Engineer: The target is RNA polymerase subunit sigma-70 from Bacteroidota, possibly a single domain of it: MSEADSKIIEGCIKGKRHAQNKLYGKYAPLMLGVCLRYAKDKAEAEDILQEGFIKIFMNIKSFRSEGSFEGWMKRIIINTAITHIKQNLKYQYHTDIDEIEETHIVPEESGDDDSVVKIPRSQLMSIIQSLPEGYKMVFNLYVFEQLTHKEIAEILGVSVNTSKSQLSKARKLLSTKIAHLTGNKKIAIEG

The starting nanobody is: EVQLVESGGGVVQPGGSLRLSCAASGFTYSLLGIYWYRQAAGIERELIASILLGFLPGYVDSVKGRFTISRDNSENTMYLQMNSLRAEDTGLYYCAASEELFILRSGRSDNLYWGQGTLVTVSS

Predicted starting complex, target first:
Amino acid sequence: MSEADSKIIEGCIKGKRHAQNKLYGKYAPLMLGVCLRYAKDKAEAEDILQEGFIKIFMNIKSFRSEGSFEGWMKRIIINTAITHIKQNLKYQYHTDIDEIEETHIVPEESGDDDSVVKIPRSQLMSIIQSLPEGYKMVFNLYVFEQLTHKEIAEILGVSVNTSKSQLSKARKLLSTKIAHLTGNKKIAIEG
Amino acid sequence: EVQLVESGGGVVQPGGSLRLSCAASGFTYSLLGIYWYRQAAGIERELIASILLGFLPGYVDSVKGRFTISRDNSENTMYLQMNSLRAEDTGLYYCAASEELFILRSGRSDNLYWGQGTLVTVSS
Repeated sequence: MSEADSKIIEGCIKGKRHAQNKLYGKYAPLMLGVCLRYAKDKAEAEDILQEGFIKIFMNIKSFRSEGSFEGWMKRIIINTAITHIKQNLKYQYHTDIDEIEETHIVPEESGDDDSVVKIPRSQLMSIIQSLPEGYKMVFNLYVFEQLTHKEIAEILGVSVNTSKSQLSKARKLLSTKIAHLTGNKKIAIEG
Repeated sequence: EVQLVESGGGVVQPGGSLRLSCAASGFTYSLLGIYWYRQAAGIERELIASILLGFLPGYVDSVKGRFTISRDNSENTMYLQMNSLRAEDTGLYYCAASEELFILRSGRSDNLYWGQGTLVTVSS
């Protein structure tokens, strides 16, 4: 944590509006990226972001400087996202087969070399946003936040087996979507 | 600074097993691709396995059914379980990673971070 960050944090603790604006300006773009992975669209991501920063400012006196300030803020943002999604979520009852919205995304390829395909981050974001909410939540916590199934189960109030099942279903949906982008080939290394 | 550290290499008899580990640290963003390469003496480094988004594995034909990639978030470590090892599996094994999502079928990307390698010797 830089000395400049320490001054901004101190100002936020004192409730100084200028410091709050600086903190928001510095970290909002990064935290919006996190919110976008949990939300269904940009409008929902922005709602989560605003709610999360309100909580950051309300709780900033509790930051103990023993961990990363960015990590501390990210945890508040992720918890805000989970709460927001759970409050507005009824887990879908119908089957998850053929429920993914079709996306017209073209992967970037390196000219004549078909051994390397890059999927741009914007296309990856769209694919993640298309997941049913329960699968999307477990996928984000496992893949991007690198939590264990035990930790995910505690956060979401489900069993470890439910966390594993939701991830497995997310994997199946994502594999299908990504295979479509690569011309319906399995994601595999050919030898 | 981004670092990948491989471990678990060693000497094993044909038919034996080894588990390689790749510990990752120093990343600002999540790793979207983890790749295993091997290099036999006098041969160019070859891609043998990958795991994308922590759950989408891929393998070359010569290792399919014998090698398995897995991830342990509790230790921030990726593993390569190698079973039914053969003399032709002898070589230096490298872990590589990317913060971009690359689907690599047989080639490599210049935008990979690399580990130092761990030696696997399969001999009787």

Where do they meet?

Analyst: The binder's CDR3 pairs backbone to backbone with target Ser115, Val117 and Ile119, while CDR1 and CDR2 rest on a helical surface including Leu124, Phe139, Val143 and Phe144. Numbering is sequential along each chain, not by an antibody scheme. Every structure and effect on binding here comes from computation, not experiment.

Engineer: Binder Gly54, in CDR2, has no stable target contact. Explain what leucine in its place does to binding.

Analyst: Predicted binding is about unchanged, so the start remains the working design. Leucine only grazes target Val143, and added packing elsewhere brings no clear benefit.

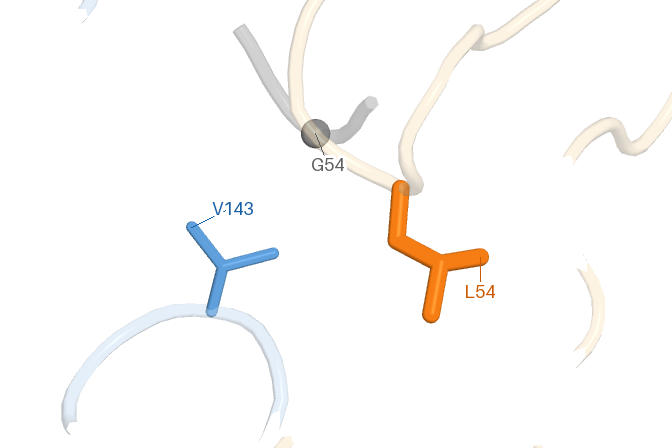
Leucine (orange) in place of binder Gly54 (gray), with target Val143 (blue). Each close-up shows one of several predicted models, with close polar atoms joined by dashes; the text counts only contacts that most of the models share.

Engineer: In CDR3, Ile103 pairs with target Val117 and lies against Ile119 and Ile187. If I skip methionine there, do I miss a better binder?

Analyst: No, predicted binding falls sharply. No reliable pose emerges, so it is only an inference that flexible methionine fits less well than branched isoleucine.

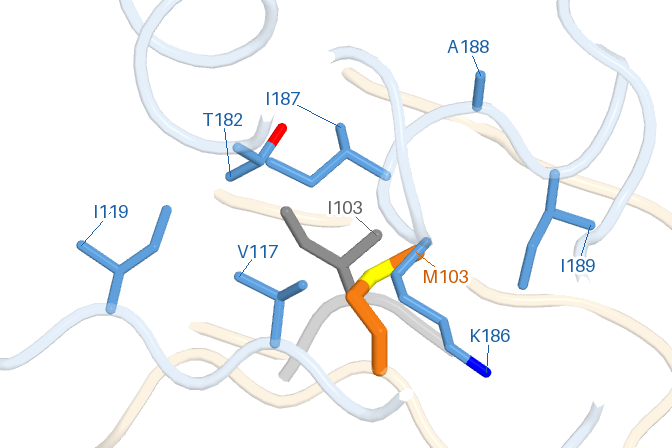
Methionine in place of binder Ile103, with target Val117, Ile119 and Ile187.

Engineer: CDR2's Phe55 sits among target Phe139, Val143, Arg171 and Leu174, and CDR3's Phe102 against Lys118. How would tyrosine in place of Phe55, with tryptophan in place of Phe102, alter the interaction?

Analyst: It is expected to weaken greatly, and the binder cannot be placed with confidence. Burying tyrosine's hydroxyl may be costly, but either change could be responsible.

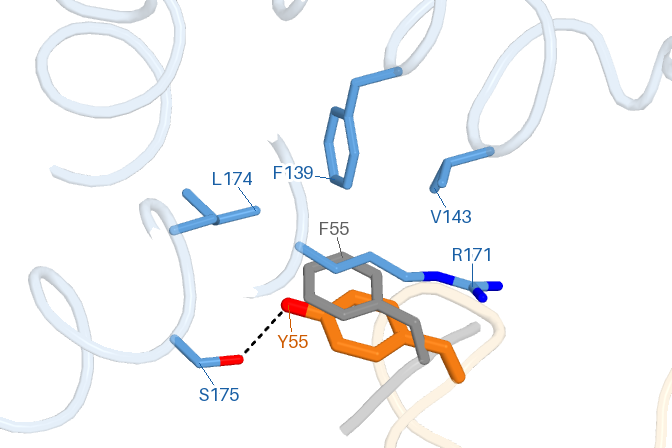
Tyrosine in place of binder Phe55, with target Phe139, Val143, Arg171 and Leu174.

Engineer: CDR3's Glu100 forms a salt bridge with target Lys118, while binder Tyr59 and Ser106 brush Ile189 and Ser115, respectively. Do asparagine in place of Tyr59, aspartate in place of Glu100 and histidine in place of Ser106 leave affinity intact?

Analyst: No, predicted affinity drops, with no dependable pose. Shorter aspartate might reach the lysine poorly, though this trial doesn't isolate it.

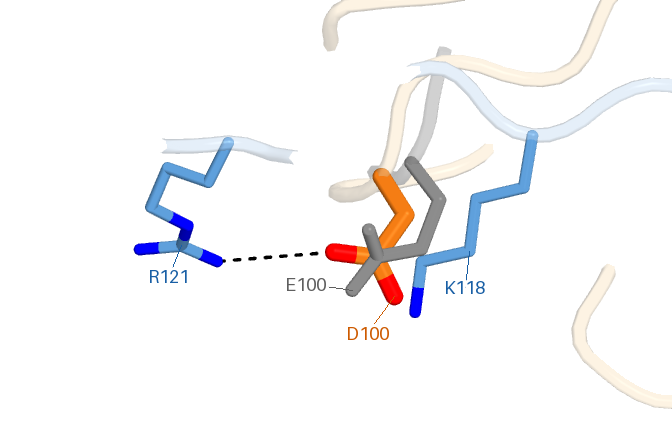
Aspartate in place of binder Glu100, with target Lys118 and Arg121.

Engineer: CDR1's Leu32 touches target Phe144. Would tryptophan in its place hurt?

Analyst: Yes, it is predicted to hurt badly. The pose is uncertain, but the double ring may simply be too large.

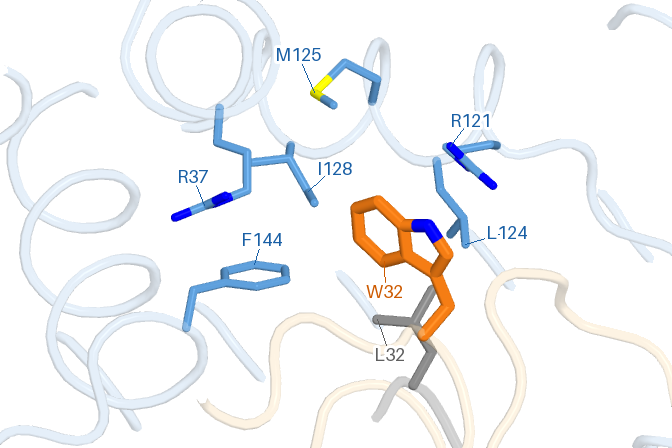
Tryptophan in place of binder Leu32, with target Leu124, Met125 and Phe144.

Engineer: Would leucine in place of Phe102, which leans on target Lys118, be a gain or a loss?

Analyst: A predicted gain, and it joins the working design. Leucine still meets Lys118, so the contacts don't explain the improvement.

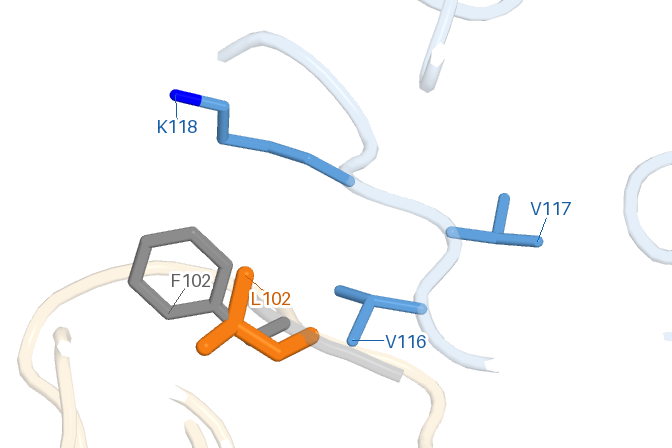
Leucine in place of binder Phe102, with target Val116, Val117 and Lys118.

Engineer: CDR3's Ser106 lightly touches target Ser115. What does arginine in its place do?

Analyst: Computed binding stays about level, and serine is kept. Arginine skims target Ser115 and Glu190 without forming a salt bridge, so its charge probably adds little.

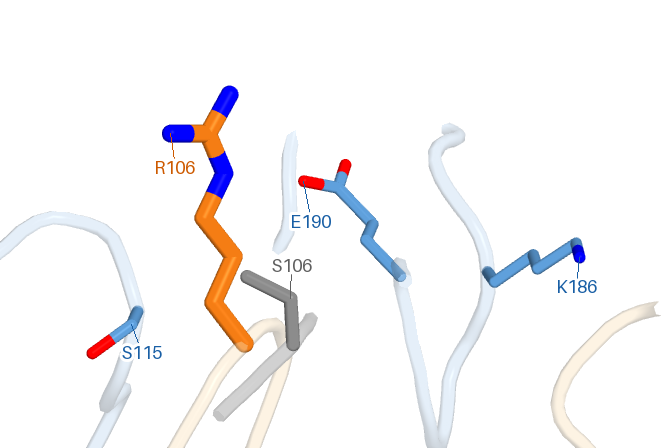
Arginine in place of binder Ser106, with target Ser115, Lys186 and Glu190.

Engineer: CDR2's Leu53 rests on target Leu124. Would leaving out tyrosine in its place mean missing a better binder?

Analyst: No, modelled binding declines steeply, with no trustworthy pose. A bulky ring may crowd this hydrophobic patch.

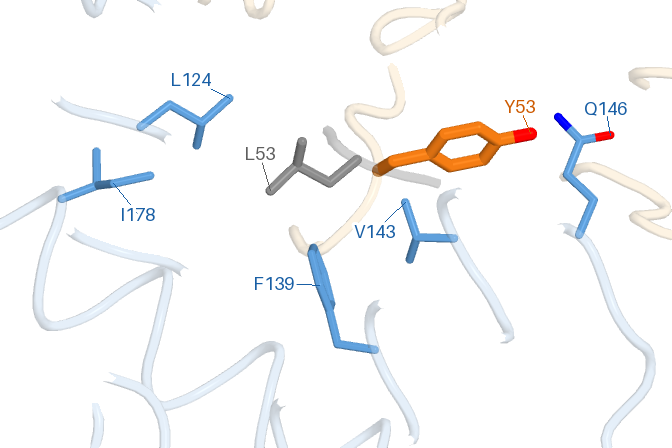
Tyrosine in place of binder Leu53, with target Leu124, Phe139 and Val143.

Engineer: CDR1's Ser30 meets target Phe144. In CDR3, Leu104 meets Val116, while Arg105 hydrogen-bonds to the backbones of Asp114 and Ser115 and touches Lys186. How would isoleucine in place of both Ser30 and Leu104, with glycine in place of Arg105, affect the interaction?

Analyst: It is predicted to strengthen, and all three carry forward. The isoleucines keep the same partners, and glycine retains only the Ser115 backbone bond. Elsewhere, binder Tyr59 gains a backbone bond with target Ala188, and binder Leu56 and Ile103 add packing, though binder Arg71 loses its bond to target Val143. The binder may settle better overall, but no single change can take the credit.

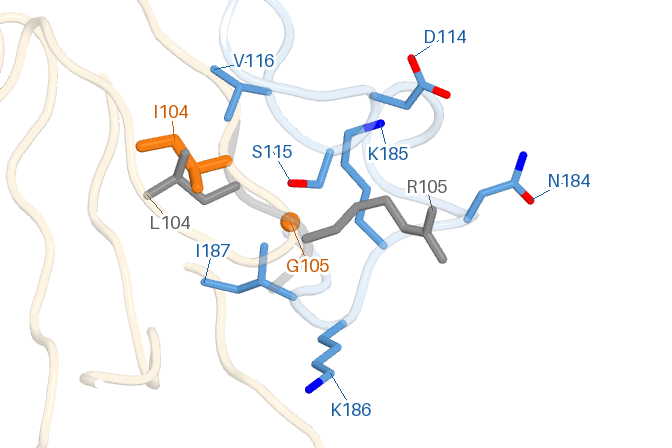
Glycine in place of binder Arg105 and isoleucine in place of Leu104, with target Asp114, Ser115, Val116 and Lys186.

Engineer: Ile103 now packs against target Ile119, Ile178 and Leu181, and Arg108, also in CDR3, grazes Val116. Does affinity hold with threonine in place of Ile103 and tyrosine in place of Arg108?

Analyst: No, computed affinity drops. Tyrosine finds no lasting contact. Threonine adds a hydrogen bond to target Val117 but trades those hydrophobic partners for Thr182, which plausibly costs more than the bond repays.

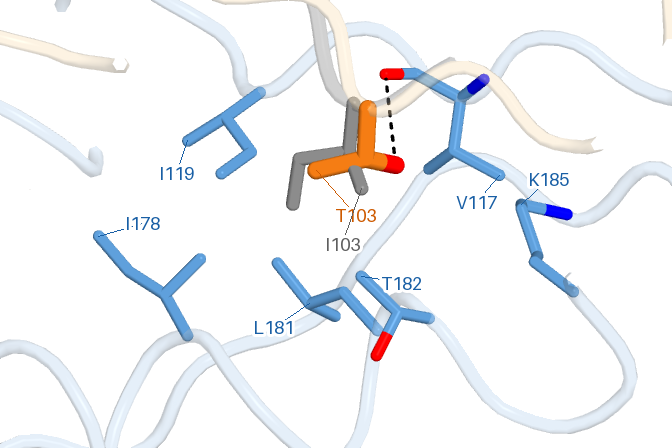
Threonine in place of binder Ile103, with target Val117, Ile119, Ile178 and Thr182.

Engineer: Besides its packing, Phe55 bonds through its backbone to target Arg171. Would tryptophan in its place hurt?

Analyst: Yes, it is expected to. Tryptophan keeps the packing and reaches target Leu167, but the Arg171 bond disappears. The larger ring may shift the loop, and new polar contacts elsewhere apparently don't compensate.

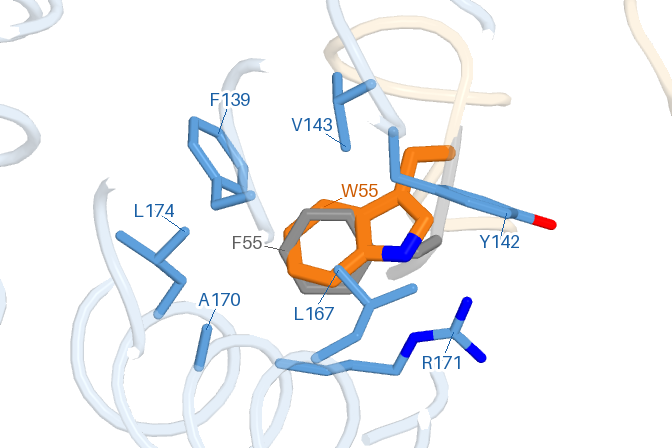
Tryptophan in place of binder Phe55, with target Phe139, Leu167 and Arg171.

Engineer: In CDR3, Leu101 pairs with target Ile119 and packs against it and Leu124, while Asp110 has no steady partner. Is isoleucine in place of Leu101, with serine in place of Asp110, a gain or a loss?

Analyst: A large predicted loss. Contacts at both positions stay the same, so they leave it unexplained.

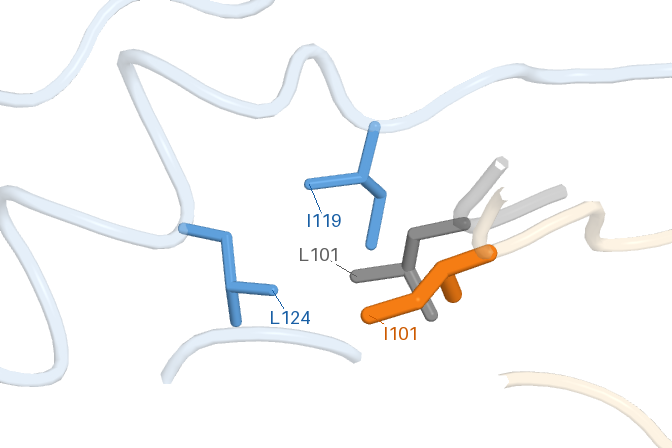
Isoleucine in place of binder Leu101, with target Ile119 and Leu124.

Engineer: Explain what isoleucine in place of Phe55, beside target Phe139, Val143, Arg171 and Leu174, does together with serine in place of the unengaged Asp110.

Analyst: The pair enhances predicted binding and enters the working design. Isoleucine gives up target Leu174 and the Arg171 backbone bond but adds Tyr142 and Leu167, while serine just brushes Asp112. A compact hydrophobe may fit better at 55. Since this trial and the previous one share the serine, their difference points to positions 55 and 101.

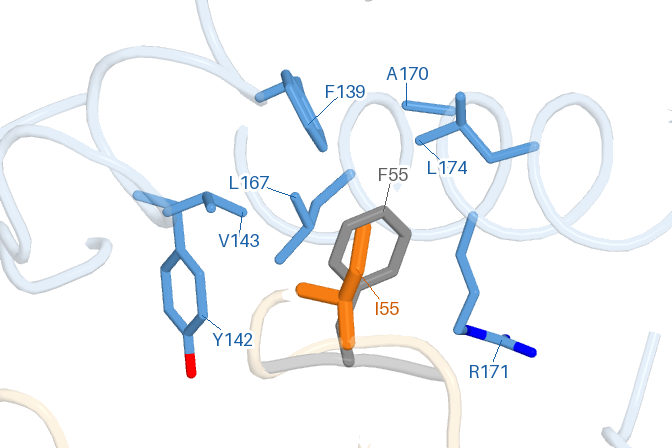
Isoleucine in place of binder Phe55, with target Phe139, Tyr142, Val143 and Leu167.

Engineer: Ile30 touches target Phe144. In CDR2, Ser50 grazes Ile187, and Leu53 meets Leu124 and Phe139. Would I miss a better binder by passing over valine in place of Ile30, aspartate in place of Ser50 and tryptophan in place of Leu53?

Analyst: No, predicted binding declines. Valine keeps target Phe144, aspartate presses against Ile187, and tryptophan adds Leu174. Charge beside a hydrophobic residue, or bulk at 53, could be the cost.

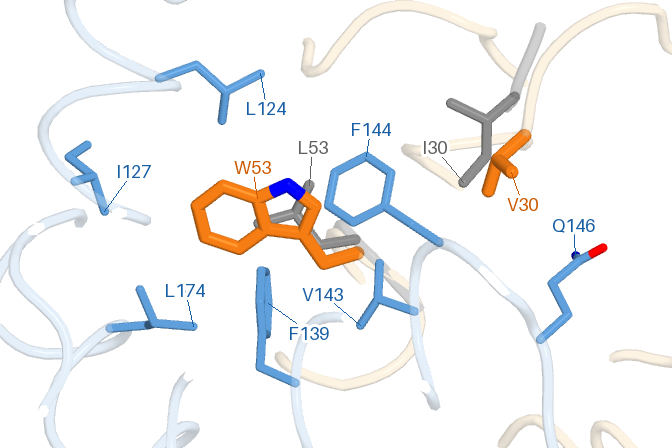
Tryptophan in place of binder Leu53 and valine in place of Ile30, with target Leu124, Phe139, Phe144 and Leu174.

Engineer: Ile55 occupies the patch around target Phe139, and Ile104 lies on Val116. How would glutamine in place of Ile55 and valine in place of Ile104 affect the interaction?

Analyst: It is predicted to weaken severely, with no reliable pose. I suspect the polar amide in a hydrophobic patch, though valine may contribute.

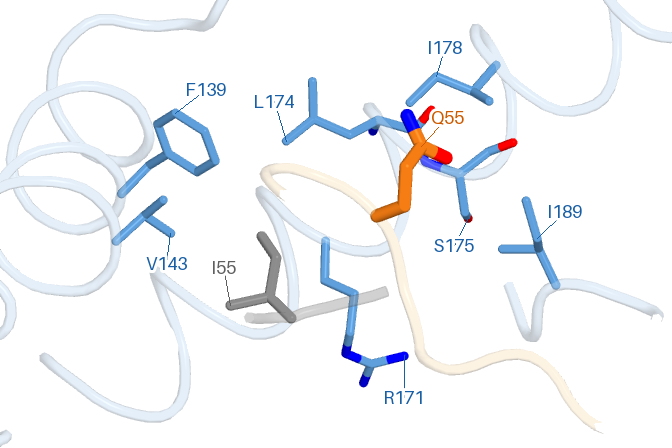
Glutamine in place of binder Ile55, overlaid on the earlier design's pose, with target Phe139, Val143 and Arg171.

Engineer: Does valine alone in place of Ile30, against target Phe144, leave affinity intact?

Analyst: Yes, predicted affinity is about the same, and isoleucine stays. Valine preserves the contact, suggesting that the earlier loss came from binder Asp50, Trp53 or both.

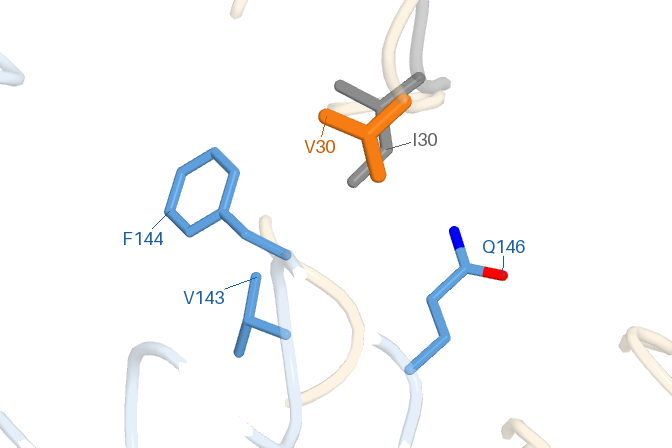
Valine in place of binder Ile30, with target Val143, Phe144 and Gln146.

Engineer: Which design comes out best?

Analyst: The working design with Ile30, Ile55, Leu102, Ile104, Gly105 and Ser110, confidently modelled and predicted to bind far better than the start: EVQLVESGGGVVQPGGSLRLSCAASGFTYILLGIYWYRQAAGIERELIASILLGILPGYVDSVKGRFTISRDNSENTMYLQMNSLRAEDTGLYYCAASEELLIIGSGRSSNLYWGQGTLVTVSS

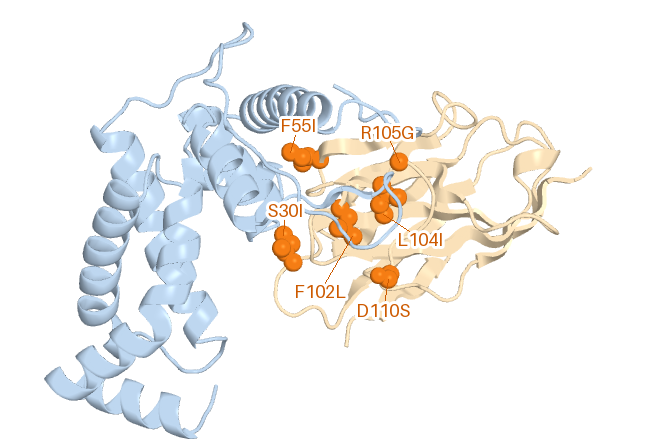
The final complex, with the target pale blue, the binder pale orange and side chains that differ from the start as orange spheres.

Engineer: What does this target want from a binder?

Analyst: The predictions favor a CDR3 that pairs with the target's backbone through positions 101, 103 and 105. That stretch does best with leucine at 101 and 102 and isoleucine at 103, alongside Glu100 reaching target Lys118 and Arg121. Glycine suffices for the backbone bond at 105.

Against the target's helices, they favor medium-sized aliphatic side chains: isoleucine or valine at binder position 30, leucine at 32 and 53, and isoleucine at 55. They argue against large rings at 32 and 53, tryptophan at 55 and methionine at 103. Polar groups at 55 or 103 and isoleucine at 101 also look unfavorable, though that evidence comes from combined changes.